# Side-chain swaps in a minibinder for a Paenibacillus larvae protein

The starting design is a 69-residue minibinder whose three helices all rest against its target, a glycosyltransferase 2-like domain-containing protein from Paenibacillus larvae.

Target sequence: MKYVYGFFYRNSLDLLRLALNSIKPCWNHTVIIDNTPDLALRGESFPQGVQILEPPVPLTFTQSMNYLIRVGEEREADAVIFMHNDVELHPGTIEAYLSALENLVHSDKNWGVLLAHGFLLAAMRMEAVKKIGLWDTVWPDIFSDYDYCQRIHIAGYDIVDTYLPLTHHNGGSNTIKKDPSCFH

Starting design: MELTDEQVQEIVLRFVFGESELSLDELMDILSDTLSRQLELFGFTDEESKKEYKKFFREVFGFAKKLRQ

This is the structural model for those sequences.
Amino acid sequence: MKYVYGFFYRNSLDLLRLALNSIKPCWNHTVIIDNTPDLALRGESFPQGVQILEPPVPLTFTQSMNYLIRVGEEREADAVIFMHNDVELHPGTIEAYLSALENLVHSDKNWGVLLAHGFLLAAMRMEAVKKIGLWDTVWPDIFSDYDYCQRIHIAGYDIVDTYLPLTHHNGGSNTIKKDPSCFH
Amino acid sequence: MELTDEQVQEIVLRFVFGESELSLDELMDILSDTLSRQLELFGFTDEESKKEYKKFFREVFGFAKKLRQ
């Protein structure tokens, strides 16, 4: 299967590195959207295959998701995967998640989204994105995932949650805790 | 009344964070046309889809406010 694996970066580089280390098989499929105003990731090194994308201005969460979807479309991906950069997968989780995704992509099931603990880790079926449209930018940060998933549900697609083991560091919201101006 | 995206965001966030005196029913009355219009922009034009979408977001906003208390 073809896929893109995406992260949205504002701060907390140490957490991003833990997240990347937990998805080693995916590094050749991985893009990081650098949403810092000074393009701070230019001075950093990352594992081979990981690509840094530099939007002309910092994007909202929803704009970043739509940018990631565009990357998936350009690469003719079957699925676009998003993970929060304050999430670290437990050993074996990435293999199990990719196996579950591979099975759905090659199945006759009408799936739209594959999750691990909600949108902490989520794969969107590109066929479904094309049918129901992008994420609604009226919701720049919170509720945008609820909107997308509800539209998926109304259109008749299945939403599957694997509940595979992961750590969500410090109870989440690390980007906002470190810099509240990142919240729109 | 037609609300801007910024007005929608402000009204919802103030409700969720306990900075609003609106009831959930009053919030949904204010947002009803906006939620219908947003759903229509994504190609869902039937009244049953709009009703289901609004019912879902009513539950989401109520739950989000409860978590902040």

Helix 1 lies along the target loop containing Val138, Trp139 and Phe143. Helix 2 meets target Asp136 and Arg151, while helix 3 covers the target from Phe143 to Ile154. All structures and binding changes here are computed, and none has been checked by experiment.

## Phenylalanine 17 to methionine, glutamine 38 to lysine

Q: I'm considering ordering this mutant. Is it predicted to bind better or worse than the starting design?

A: Far better; predicted binding improves sharply. On helix 2, Lys38 replaces a hydrogen bond to target Asp136 with a salt bridge and also touches target Val138. On helix 1, Phe17 rests against target Phe183, whereas Met17 has no lasting partner. The charge pairing plausibly helps, but neither swap is tested alone. Both are kept, and this mutant becomes the working design.

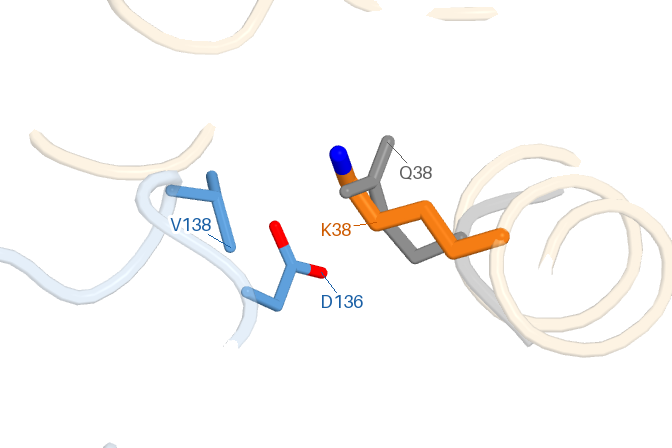
Glutamine 38 to lysine beside target Asp136 and Val138, with the old side chain gray, the new one orange and target residues blue. In every panel, a dashed line is a polar contact in that particular model; a bond that most other predictions lack is treated as absent in the text.

## Valine 60 to methionine

Q: Does this swap cost any predicted binding?

A: No, predicted binding holds. On helix 3, either side chain lies against target Phe143 and Tyr146. These rings seem to accept a longer hydrophobic neighbor without rewarding it, and Val60 stays.

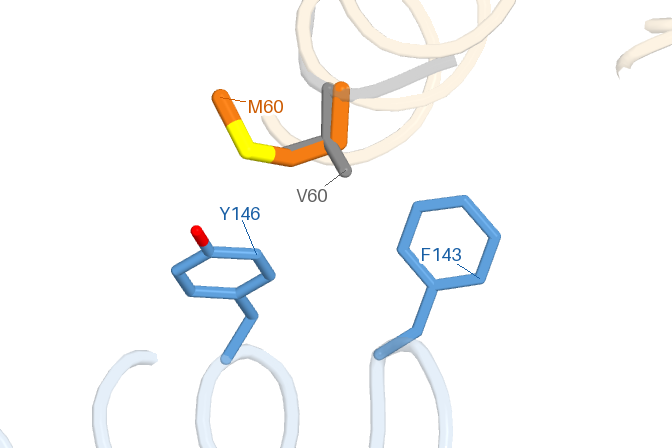
Valine 60 to methionine beside target Phe143 and Tyr146.

## Glutamine 9 to arginine, phenylalanine 56 to glutamate

Q: True or false: this mutant is predicted to bind less well than the working design.

A: True, it is predicted to bind far less well. Binder Gln9 hydrogen-bonds to the backbone of target Val138, and binder Phe56 leans on target Tyr146 and Gln150. The mutant cannot be placed reliably, so its contacts are unknown. Putting a charge where a ring packs may be costly. Neither swap is kept.

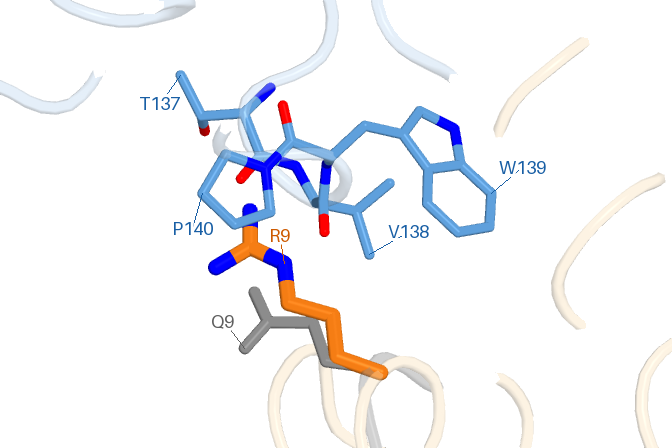
Glutamine 9 to arginine, overlaid on the earlier design's pose, near target Thr137, Val138 and Pro140.

## Glutamine 9 to arginine, phenylalanine 42 to tyrosine

Q: Should I expect a better binder if I order this mutant?

A: No, the prediction is an equivalent binder. Like Gln9, Arg9 on helix 1 bonds to the target's Val138 backbone and touches its Val138 and Pro140. On helix 2, Tyr42 meets target Asp136 and Arg151 just as Phe42 does. Tolerance of Arg9 here suggests that Glu56 is the previous mutant's problem. The working design is unchanged.

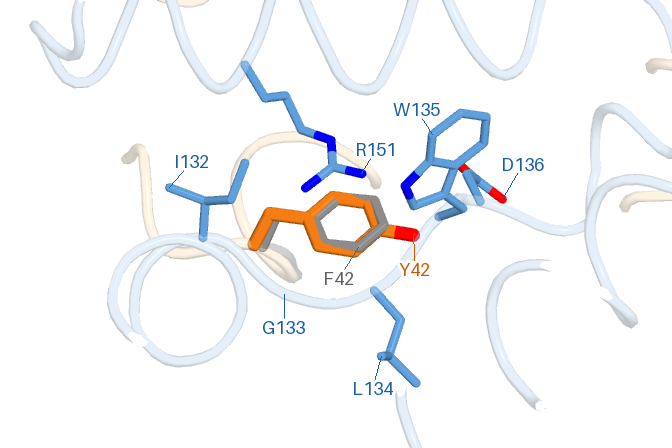
Phenylalanine 42 to tyrosine near target Leu134, Asp136 and Arg151.

## Valine 60 to methionine, alanine 64 to tryptophan

Q: Do these swaps strengthen or weaken the modelled complex?

A: They are predicted to weaken it. Binder Met60 keeps valine's partners. Further along helix 3, Ala64 touches only target Phe143, while Trp64 also reaches target Ile142 and hydrogen-bonds to target Tyr146. Since Met60 alone is neutral, tryptophan is the likely cause, although its added contacts do not explain the loss. Both swaps are dropped.

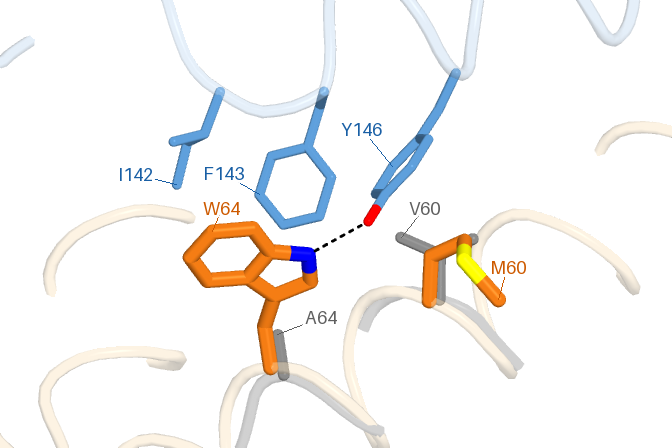
Alanine 64 to tryptophan and valine 60 to methionine beside target Ile142, Phe143 and Tyr146.

## Glutamine 9 to glutamate, phenylalanine 42 to leucine

Q: Before I order it, is this mutant expected to bind better or worse than the working design?

A: Far worse; predicted binding drops steeply. No dependable arrangement of the complex emerges. Glu9 puts a charge in place of the amide that can donate a hydrogen bond to the target's Val138 backbone, and Leu42 removes the ring against target Asp136 and Arg151. Either could matter, and neither is kept.

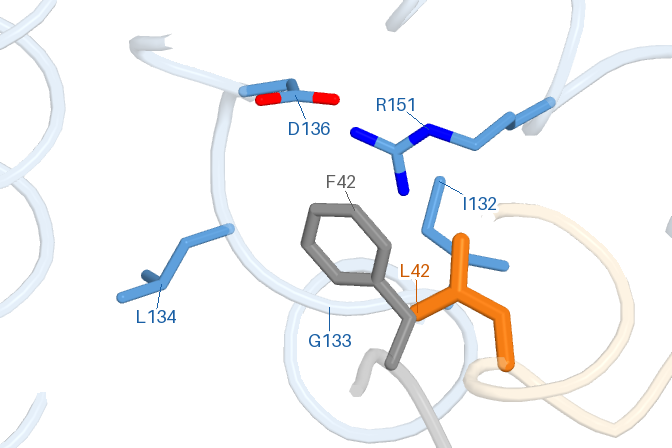
Phenylalanine 42 to leucine near target Ile132, Asp136 and Arg151.

## Phenylalanine 42 to arginine

Q: Is any predicted binding lost with this swap?

A: No, it gains predicted binding. Binder Arg42 preserves the ring's packing against target Asp136 and Arg151, adding a salt bridge to that aspartate and a hydrogen bond to the backbone of target Leu134. These apparently outweigh the nearby positive charge of target Arg151. Arg42 joins the working design.

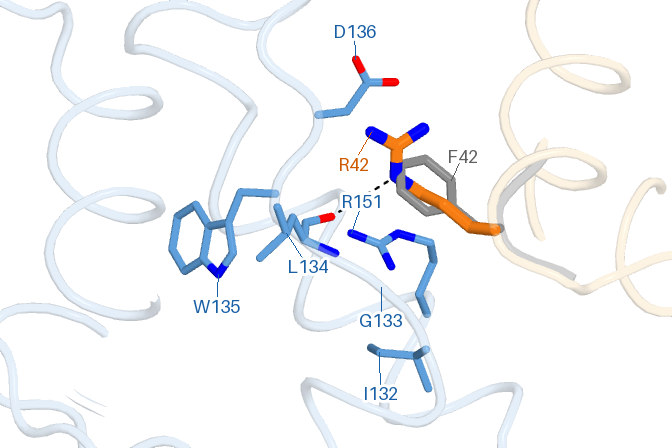
Phenylalanine 42 to arginine near target Leu134, Asp136 and Arg151.

## Arginine 42 to leucine

Q: True or false: with this swap, predicted binding falls short of the working design's.

A: True, predicted binding falls far short. The mutant has no trustworthy placement, and leucine cannot make arginine's bonds to target Asp136 and Leu134. Because phenylalanine and tyrosine are tolerated without those bonds, the site may also need reach or a flat end group, which both rings share with arginine. Arg42 stays.

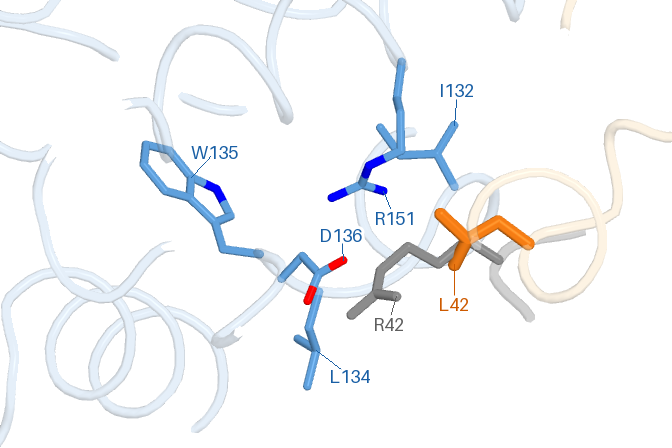
Arginine 42 to leucine near target Leu134, Asp136 and Arg151.

## Glutamate 52 to glutamine

Q: Would ordering this mutant get me a better predicted binder?

A: No, it is computed to be about equal. On helix 3, Gln52 retains glutamate's contact with target Ile154 but loses the hydrogen bond to target His153. That bond and the negative charge therefore seem to contribute little. The working design keeps Glu52.

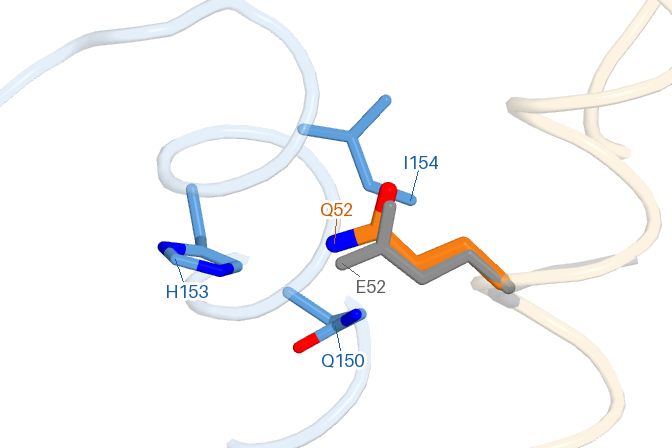
Glutamate 52 to glutamine beside target Gln150, His153 and Ile154.

## Leucine 35 to tyrosine, tyrosine 53 to serine

Q: Is the complex predicted to be stronger or weaker with these swaps?

A: It is predicted to be much weaker. Leu35 on helix 2 has no persistent target contact, whereas Tyr53 on helix 3 hydrogen-bonds to target Asp147 and rests on target Ile154. How the mutant sits is uncertain. Serine is probably too short for tyrosine's roles, though a bulky Tyr35 could also disturb the binder. Both are discarded.

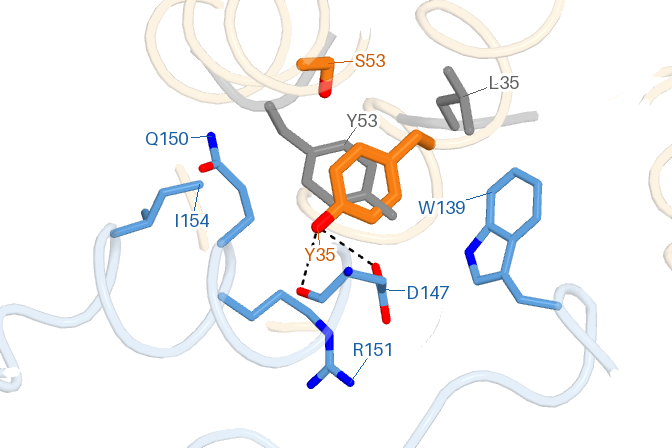
Tyrosine 53 to serine and leucine 35 to tyrosine near target Trp139, Asp147 and Ile154.

## Lysine 38 to leucine

Q: Does this swap cost us anything in computed binding?

A: Yes, a great deal of computed binding is lost. Binder Leu38 still touches target Val138 and reaches target Trp139, but the salt bridge to target Asp136 disappears, and binder Arg42 stops packing against that aspartate. Hydrophobic contact seems a poor substitute for charge pairing here. Lys38 stays.

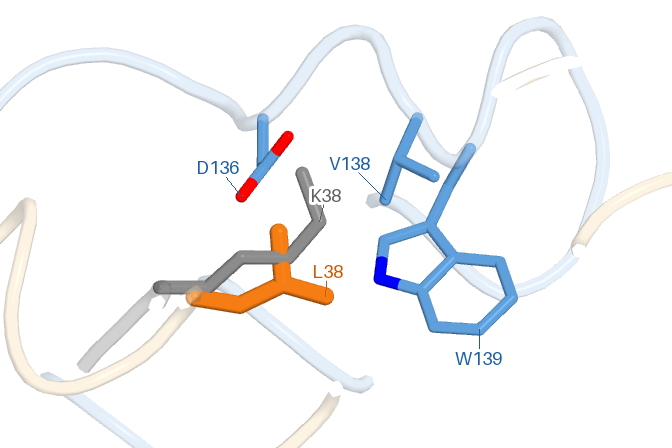
Lysine 38 to leucine beside target Asp136, Val138 and Trp139.

## Arginine 42 to phenylalanine, tyrosine 53 to phenylalanine

Q: True or false: this mutant is no longer expected to bind as well as the working design.

A: True, expected binding is far poorer. Binder Phe42 gives up arginine's polar bonds, and binder Phe53 lacks the hydroxyl that bonds to target Asp147. This mutant has no reliable placement, yet the earlier working design with Phe42 and Tyr53 has one, which suggests that the hydroxyl matters. Neither swap is kept.

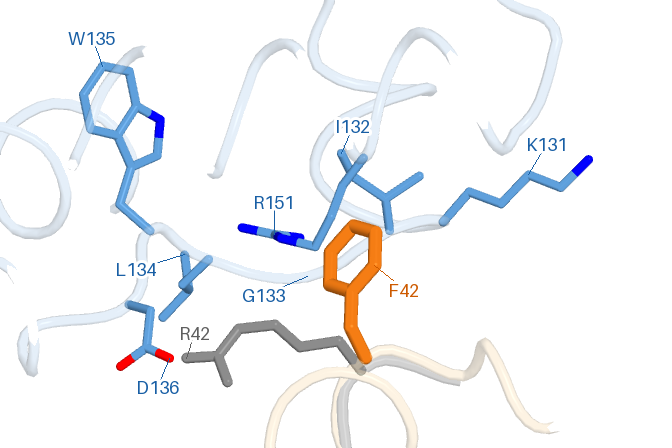
Arginine 42 to phenylalanine, overlaid on the earlier design's pose, near target Leu134, Asp136 and Arg151.

## Glutamine 9 to arginine, serine 49 to aspartate

Q: If I order this mutant, can I expect a better binder than I have now?

A: Yes, a better binder is predicted. Binder Arg9 keeps glutamine's contacts and adds a hydrogen bond to the backbone of target Thr137. On helix 3, Ser49 only grazes target Ile154, while Asp49 settles against it. Binder Tyr53 also gains contact with target Gln150. Neither swap is tested alone, so the credit belongs to the pair, and both enter the working design.

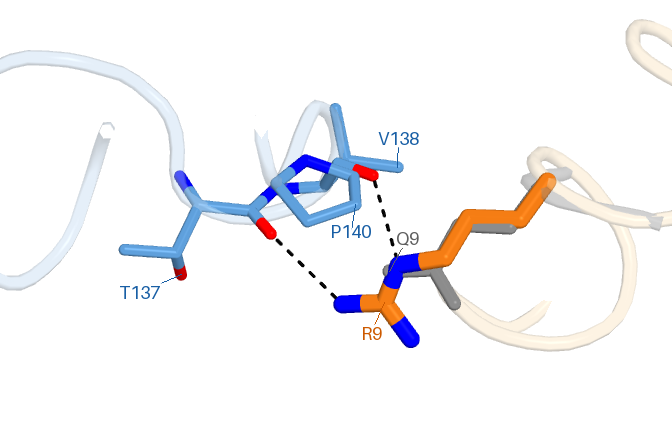
Glutamine 9 to arginine beside target Thr137, Val138 and Pro140.

## Leucine 39 to isoleucine, arginine 42 to alanine

Q: Does this pair strengthen or weaken the predicted complex?

A: It greatly weakens the predicted complex. On helix 2, Ile39 touches target Arg151 as leucine does, but Ala42 loses arginine's bonds and only brushes target Ile132 and Arg151. Target Trp139 also trades binder Val8 and Val12 for binder Leu35 and Lys38. Shortening residue 42 plausibly hurts, though Ile39 may contribute. Both swaps are dropped.

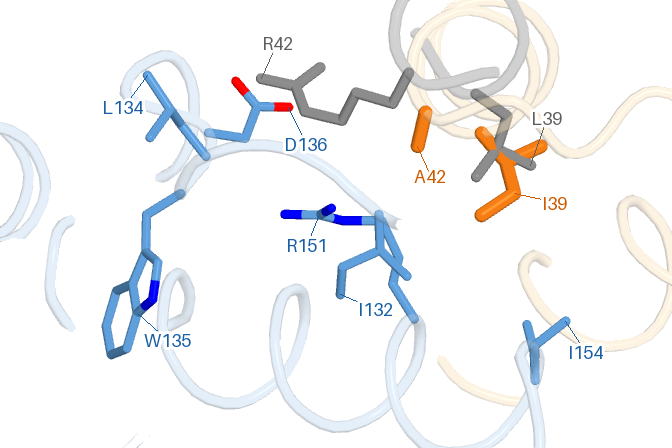
Arginine 42 to alanine and leucine 39 to isoleucine near target Ile132, Asp136 and Arg151.

## Leucine 39 to isoleucine, phenylalanine 57 to tyrosine

Q: I'm weighing an order for this mutant. Is its predicted binding better or worse than the working design's?

A: Far worse; predicted binding falls sharply. Binder Leu39 lies against target Arg151, and Phe57 on helix 3 against target Tyr146 and Asp147, but the mutant's contacts cannot be assigned with confidence. The added hydroxyl may not fit, or isoleucine's branching may disturb helix 2. The working design is unchanged.

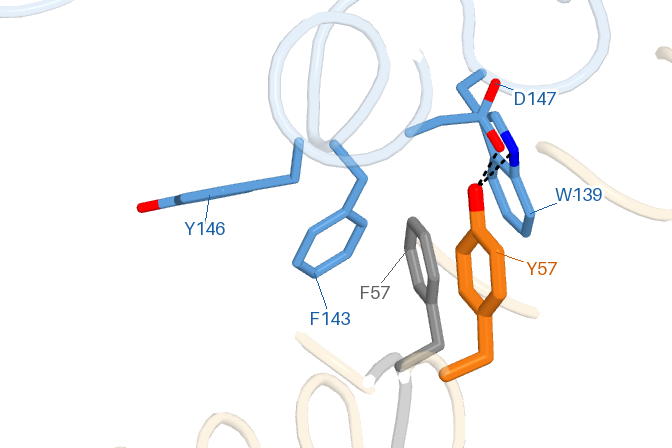
Phenylalanine 57 to tyrosine near target Trp139, Phe143, Tyr146 and Asp147.

## The resulting design

The best design overall carries Arg9, Met17, Lys38, Arg42 and Asp49. It is predicted to bind far better than the starting design, with a confidently modelled interface.

Final sequence: MELTDEQVREIVLRFVMGESELSLDELMDILSDTLSRKLELRGFTDEEDKKEYKKFFREVFGFAKKLRQ

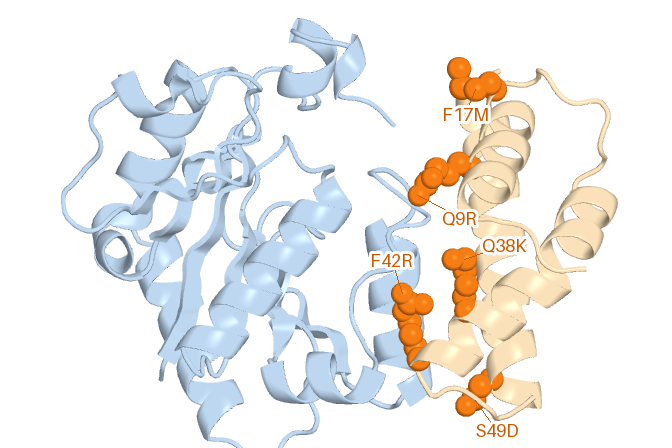
The whole final complex, with the target pale blue, the binder pale orange and side chains that differ from the start as orange spheres.

## What this target wants from a binder

The predictions favor long, positive side chains at binder positions 38 and 42, both paired with target Asp136. They also favor a hydrogen-bond donor at position 9, facing the target loop's backbone, with Arg9 and Asp49 doing best as a pair.

On helix 3, the favored design keeps Tyr53 for its bond to target Asp147, and Phe56 and Phe57 against target Tyr146. Binder position 60 accepts valine or methionine, and position 52 glutamate or glutamine. Binder Val8, Val12, Phe44 and Phe61 supply hydrophobic packing, though their importance is untested.

The predictions argue against leucine at binder position 38 or 42, tryptophan at 64 and removing the hydroxyl at 53. Binder Glu9, Tyr35, Ile39, Ala42, Ser53, Glu56 and Tyr57 also warrant caution, although each appears only alongside another swap.